# Shaping a nanobody interface against a RelE/ParE family toxin

The target is a type II toxin-antitoxin system RelE/ParE family toxin from the Terrabacteria group.

Target sequence: MSAWRIKVSHEATSALRRLDRNTQERMKKAIDRLGLDPSPGPGKDIRPVHGVEGLLRLRVGDWRILFTLNKLDREVFILAVRPRGQAYRNT

Starting nanobody, numbered sequentially along the chain: EVQLVESGGGLVQTGDSLRLSCAASGSYFQYYVVAWFRQAPGKQRELVARVDILGDTTYADFAKVRFTISRDTAKQTVYLQMSSLRPEDTAVYYCAVSALLKEYWGQGTQVTVSS

The two are predicted to dock like this:
Amino acid sequence: MSAWRIKVSHEATSALRRLDRNTQERMKKAIDRLGLDPSPGPGKDIRPVHGVEGLLRLRVGDWRILFTLNKLDREVFILAVRPRGQAYRNT
Amino acid sequence: EVQLVESGGGLVQTGDSLRLSCAASGSYFQYYVVAWFRQAPGKQRELVARVDILGDTTYADFAKVRFTISRDTAKQTVYLQMSSLRPEDTAVYYCAVSALLKEYWGQGTQVTVSS
Repeated sequence: MSAWRIKVSHEATSALRRLDRNTQERMKKAIDRLGLDPSPGPGKDIRPVHGVEGLLRLRVGDWRILFTLNKLDREVFILAVRPRGQAYRNT
Repeated sequence: EVQLVESGGGLVQTGDSLRLSCAASGSYFQYYVVAWFRQAPGKQRELVARVDILGDTTYADFAKVRFTISRDTAKQTVYLQMSSLRPEDTAVYYCAVSALLKEYWGQGTQVTVSS
């Protein structure tokens, strides 16, 4: 099973750099796990973002990683890293 | 769900330029990878250009110098600017988008380049 290619937006990169080192490491591990299997499923903290078709979120502690994917090219796009409970509509 | 409408095709002369447009309906266009493909009679469909949601582009070798893909997220439109057209560019050009696990295609627009 091939890993998915992970691409990270400038916004997400900047947000990750502002986190403390331990949180950065947890986020990196979570993102690496997305590369193995980014699909929602039982026992995963991956949910669709309500009202935003095509957008998924991964919960990591007090943070959410907003991402989408392209199954045809097996790519995962990390779009944003935001605090839990923040509205995620991107207009 | 997502509908795609291509426009801008037609009959042109060798050396001419042409801009193809693809208008997308539906919400959240910024989350789609968009691409142009083409298919000449009797040939397999081939990628011309793609642009992902982060702005990274990929071009087929034949398109690398002469064609430019771009997108306007506010208008939910993707463009293919074609320059220095040759008879071998004659094909039906298709707009395609993909998001998550789905892929959507337009009906195609004919580009015919005469000598």

All structures and outcomes here are computed, so a prediction rather than an experiment decides how each variant fares.

## CDR3 and its neighbours

The first variant swaps A to M at position 96, at the base of the binder's CDR3, where alanine has no steady contact with the target. It comes out behind the starting design in the prediction. No reliable binding arrangement emerges, and contacts do not explain the loss.

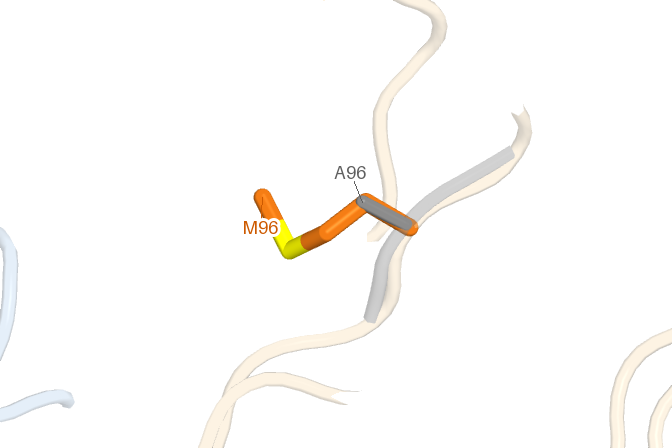
A to M at position 96, with the old side chain gray and the new orange; target residues, blue in close-ups, are too distant to appear. In every panel, a dashed line is a polar contact in that particular model; the description keeps to bonds found in a majority of the models.

Two CDR3 swaps come together, S to G at position 98 and L to P at position 100. Binder S98 hydrogen-bonds to target N70 and rests against L72, while binder L100 lies against target G54, L56 and L69 and forms backbone hydrogen bonds with L69 and K71. The result is a predicted loss, with the binder's placement uncertain. Proline has no backbone NH to donate and glycine no hydroxyl, so either could disrupt these bonds.

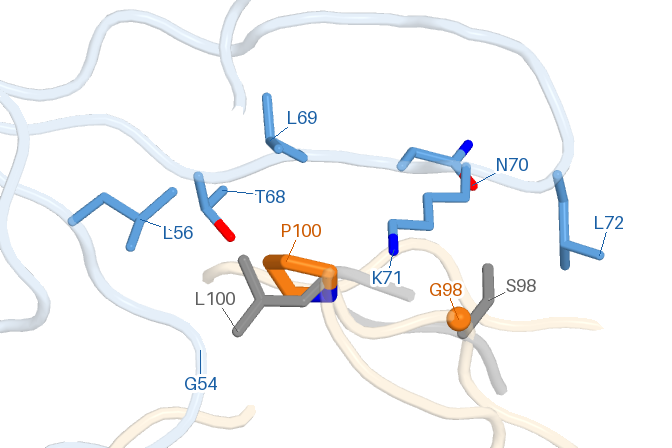
S to G at position 98 and L to P at position 100, with target G54, L56 and T68 to L72.

Another variant combines D to L at position 52, in CDR2, with S to R at position 98. Binder D52 forms a salt bridge with target K7, touches F77 and sits near the like charge of E75; the serine contacts target N70 and L72. This pair is predicted to be harmful, and the complex is poorly defined. Leucine cannot keep the salt bridge, and arginine may be too long for the serine's site.

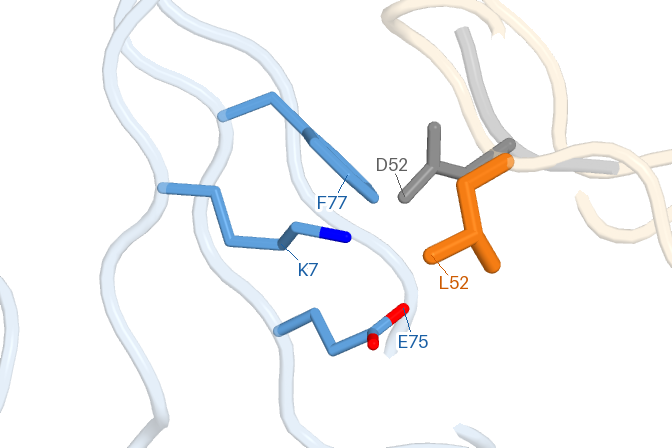
D to L at position 52, beside target K7, E75 and F77.

S to R at position 98 is next paired with L to R at position 101, replacing the serine by target N70 and a leucine that leans on target K71. The variant falls behind in the prediction, leaving the starting design in place. Its contacts cannot be assigned, but added positive charge near a target lysine is a plausible cost.

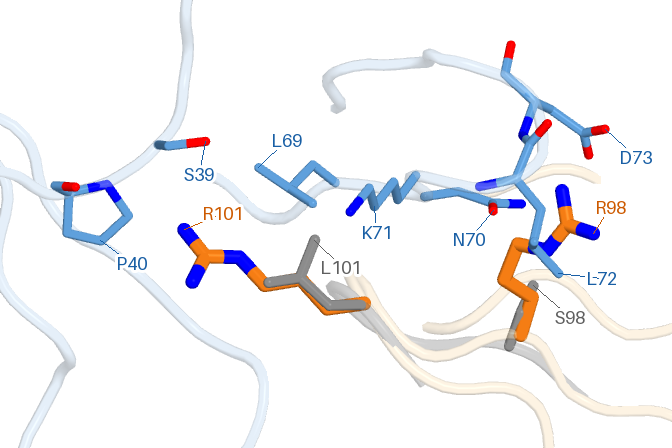
S to R at position 98 and L to R at position 101, with target S39, P40 and L69 to D73.

The next variant spans the three loops, with V to T at position 33, R to S at position 50 and L to G at position 100. In CDR1, V33 touches target N70 and F77. In CDR2, R50 forms salt bridges with target D73 and E75, and in CDR3, L100 meets target G54, L56 and L69. The outcome is a large predicted gain, and all three swaps are carried forward in the best design so far.

Binder T33 keeps only the contact with target N70, S50 has no steady partner, and G100 just grazes the surface. Elsewhere, binder Y32 now meets target E53, binder S98 hydrogen-bonds to the backbone of target L69, and binder L101 reaches target P40. A small, flexible glycine may let CDR3 settle more favourably, although no swap can be credited alone.

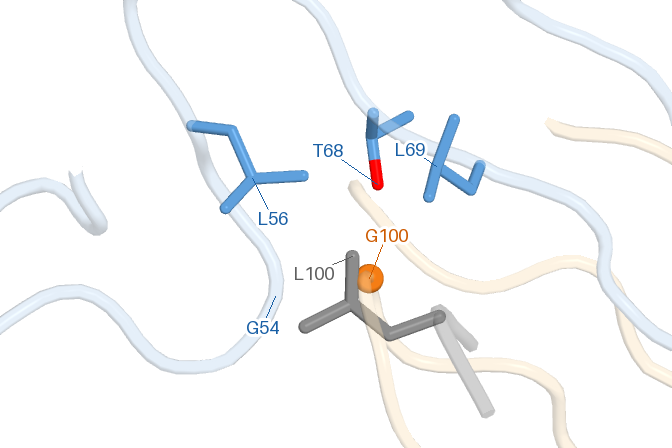
L to G at position 100, with target G54, L56, T68 and L69.

## CDR1 and CDR3 at the target loops around E53 and L72

On this background, a variant swaps Y to H at position 31, Y to K at position 32 and S to Y at position 98. Binder Y31 covers the hydrophobic target residues V52, L55 and L79, and binder Y32 touches target E53. The serine bonds to the backbone of target L69 and K71. A large predicted loss follows, with no dependable placement. Histidine may cover the hydrophobic patch less well, and tyrosine may crowd the space where serine fits.

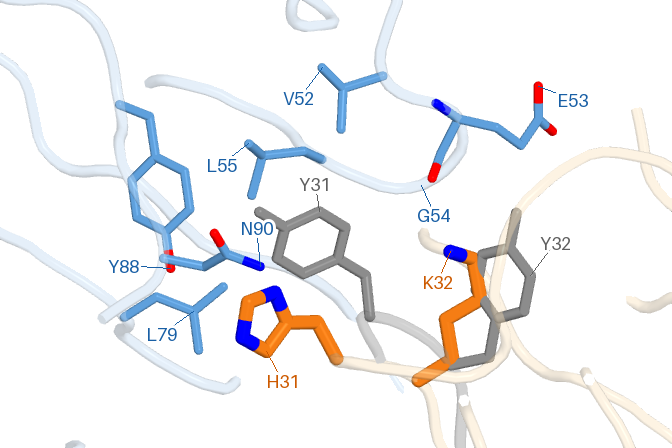
Y to H at position 31 and Y to K at position 32, with target V52 to L55 and L79 among the residues drawn.

T to N at position 33 is combined with V to W at position 97. The threonine rests on target N70, while the valine only brushes target L72. This variant comes out far behind in the prediction. Binder N33 bonds to the backbone of target L69 and touches N70 and F77, but the tryptophan still hardly reaches L72. Meanwhile, binder Y28 loses its hold on target G51, and binder E1 its hydrogen bond to target E53. The local additions may come at the price of a shifted CDR1.

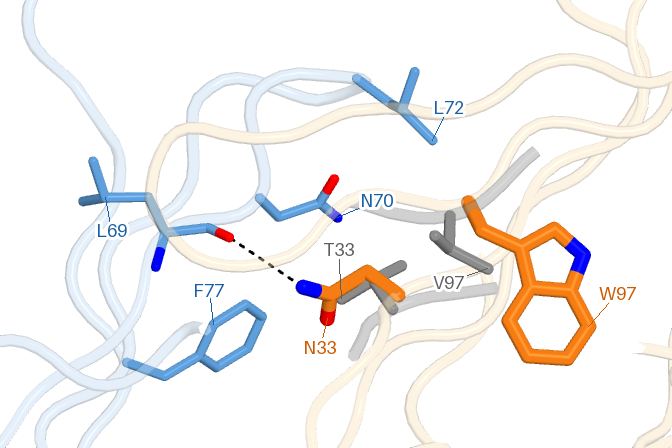
T to N at position 33 and V to W at position 97, with target L69, N70, L72 and F77.

A single swap, G to Y at position 100, replaces the glycine that skims target G54, L56, T68, L69 and K71. It is predicted to be very harmful. The binder docks differently, with Y100 against target K7, V8 and F77 and its backbone bonded to that of H10. The move suggests that the original site cannot comfortably hold an aromatic ring.

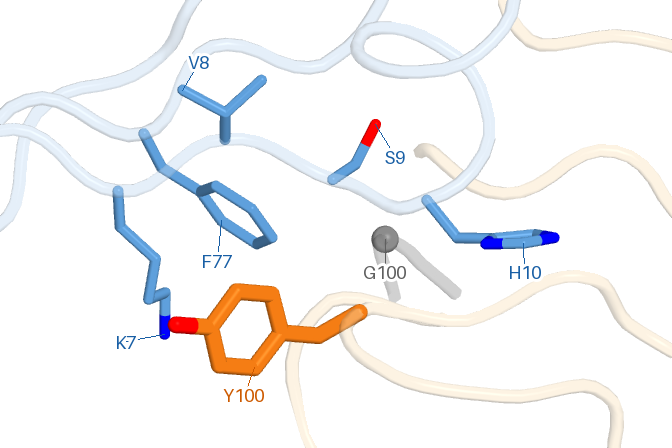
G to Y at position 100, with target K7 to H10 and F77.

E to Q at position 103 alters a CDR3 residue lying against target K71 and L72. The predicted loss is large, and the binder has no well-defined position. Because glutamine is similar in size but neutral, lost attraction to K71 is one possibility, though the glutamate shows no salt bridge there.

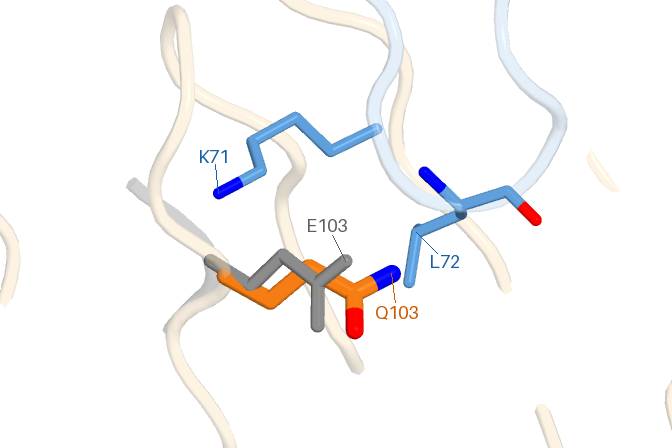
E to Q at position 103, beside target K71 and L72.

Y to M at position 32 comes with L to D at position 101. The tyrosine contacts target E53; the leucine now rests on target S39, P40 and L56, with a backbone hydrogen bond to K71. In the prediction the pair lands far behind, without a trustworthy arrangement. A carboxylate is probably costly against proline and leucine, although the methionine may also contribute.

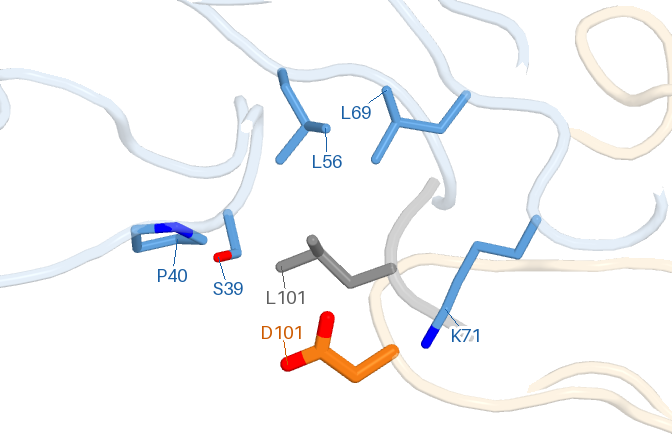
L to D at position 101, with target S39, P40, L56, L69 and K71.

At the end of CDR3, Y to H at position 104 changes a residue that hydrogen-bonds to target E53. This alone brings a large predicted loss and leaves the docking unresolved. Histidine can also donate a hydrogen bond, but it may be too short to reach the carboxylate.

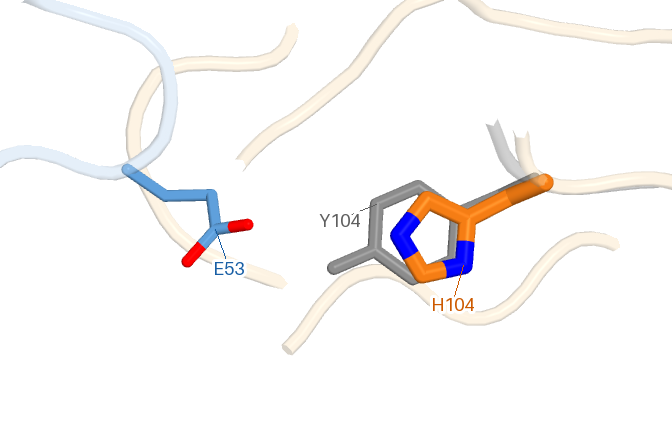
Y to H at position 104, beside target E53.

## CDR2 and CDR1 around the target strands

One variant swaps Y to L at position 28, Y to W at position 32 and L to N at position 54. Binder Y28 lies along target G51, V52 and E53 and bonds to the G51 backbone, while binder Y32 also meets E53. In CDR2, L54 covers target K7, S9 and F77. Together the swaps are predicted to be strongly harmful, and no clear complex forms. Losing the Y28 hydrogen bond or setting a polar amide against target F77 could each be responsible.

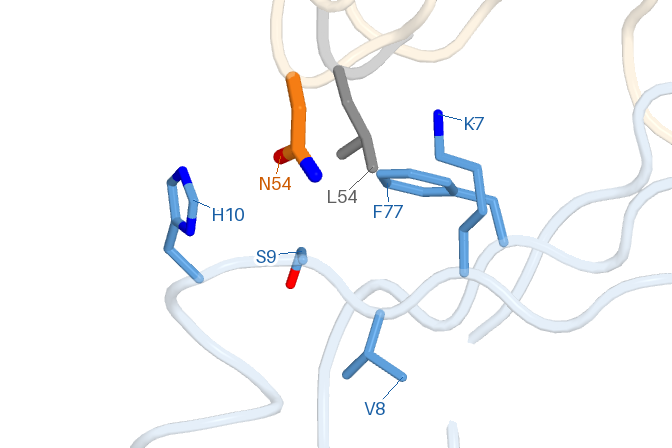
L to N at position 54, with target K7 to H10 and F77.

L to F at position 54 changes only that leucine, which sits over target K7, S9 and F77. The variant comes out ahead in the prediction and becomes the best design so far. Phenylalanine keeps those partners and adds target V8 and L79. Its broad ring seems to cover the strands more fully, outweighing the contacts lost between binder I53 and target L79 and between binder E1 and target E53.

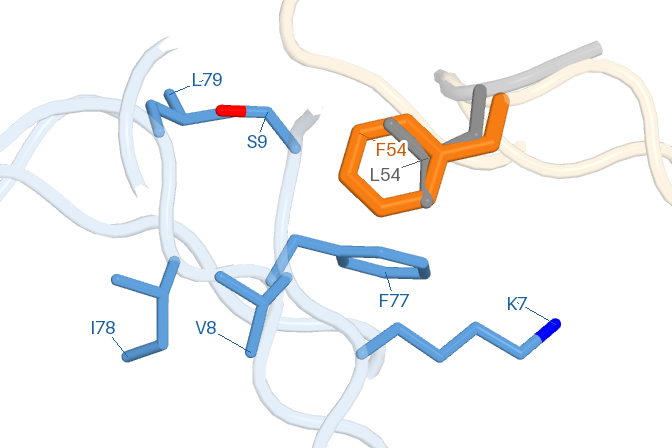
L to F at position 54, with target K7 to S9 and F77 to L79.

Y to G at position 32 is then joined by S to R at position 50. The tyrosine touches target E53, whereas the serine has no steady partner. This gives a predicted gain, and both swaps are kept.

Binder G32 makes no lasting contact, while the restored R50 again forms salt bridges with target D73 and E75, despite the nearby positive charge of target R5. Binder Y31 extends onto target G54 and T68, and binder I53 regains target L79, although binder Y28 leaves target G51 and V52. Charge pairing and a rearranged CDR1 are both plausible causes. The earlier removal of R50 may therefore have been a passenger in an otherwise useful combination.

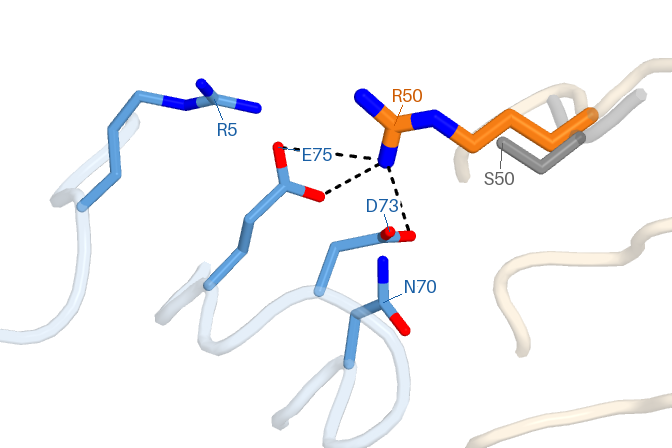
S to R at position 50, with target R5, N70, D73 and E75.

## The loop bases beside target N70 and L72

T to V at position 33 is paired with A to M at position 96. The threonine contacts target N70, and the alanine scarcely reaches target L72. The result is a large predicted loss. Binder V33 adds target F77 and binder M96 settles against target L72. However, binder Y31, I53 and S98 lose their packing against target G54, L79 and N70, respectively. The longer methionine, or the loss of the threonine hydroxyl, may nudge the loops out of place.

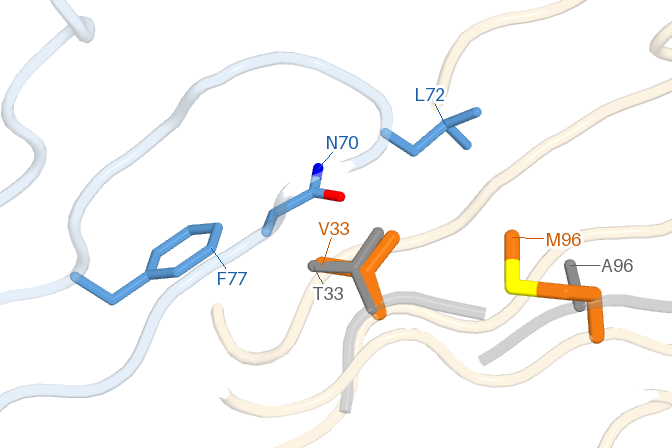
T to V at position 33 and A to M at position 96, with target N70, L72 and F77.

A related variant repeats T to V at position 33 and A to M at position 96 and adds E to V at position 103, where glutamate lies against target K71 and L72. The combination is predicted to be harmless, about level with the best design so far, and is not adopted.

Binder V33 and M96 contact the same residues as in the preceding variant, while V103 only grazes target K71 and L72. Binder F37 now meets target L72, binder S98 bonds to target N70, and binder G100 pairs its backbone with target L69. The valine at 103 thus offsets the predicted harm of the other swaps, perhaps by making room around L72. Since glutamine fares badly there in another background, the needs of this position appear to depend on its neighbours as well as on charge.

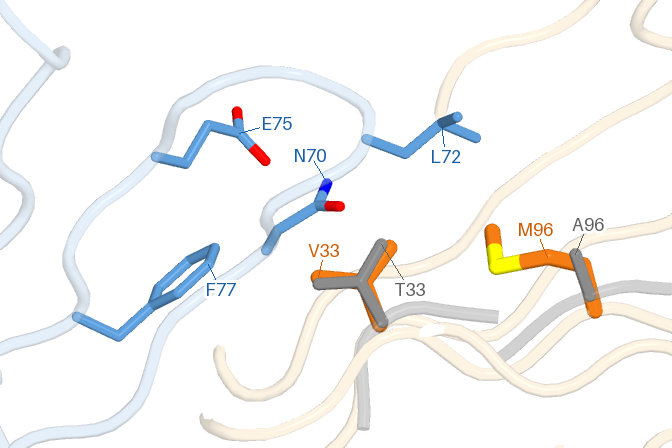
T to V at position 33 and A to M at position 96, with target N70, L72, E75 and F77.

## The interface as a whole

The overall best design carries Y to G at position 32, V to T at position 33, L to F at position 54 and L to G at position 100, with the original R50 restored. It comes out far ahead of the start in the prediction, with a confidently modelled interface.

Final sequence: EVQLVESGGGLVQTGDSLRLSCAASGSYFQYGTVAWFRQAPGKQRELVARVDIFGDTTYADFAKVRFTISRDTAKQTVYLQMSSLRPEDTAVYYCAVSAGLKEYWGQGTQVTVSS

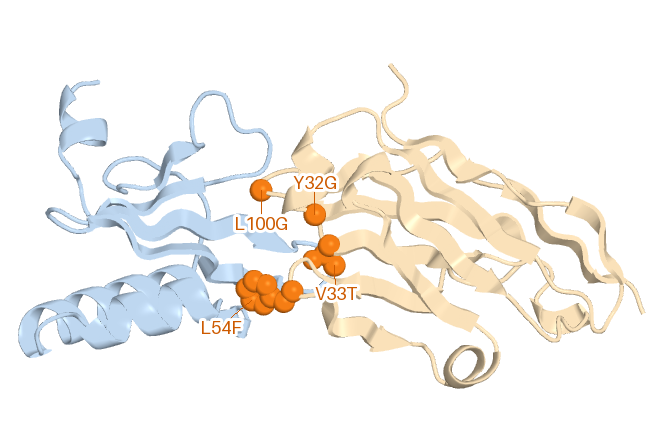
The final complex, with the target pale blue, the binder pale orange and side chains that differ from the start as orange spheres.

The predictions favor hydrophobic cover for the target's strands and the adjoining loop. Binder I53 and an aromatic F54 lie over target F77 and L79, and binder Y31 over target V52, L55 and L79. Of the retained swaps, only F54 shows its benefit in isolation. Complementary charges border this patch, with binder D52 and D56 facing target K7, and binder R50 facing target D73 and E75.

In CDR3, they favor a small hydrogen-bonding serine at 98, glycine at 100 close to target G54 and T68, and a nonpolar leucine at 101 against target P40 and L56. Tyrosine is preferred to histidine at 104, and glutamate to glutamine at 103. The predictions argue against tyrosine at 100 and, less certainly because the swaps come in groups, against proline at 100, bulk at 98, charge at 101 and a polar residue at 54. Added contacts around positions 33 and 96 appear not to pay when they displace those of neighbouring loops.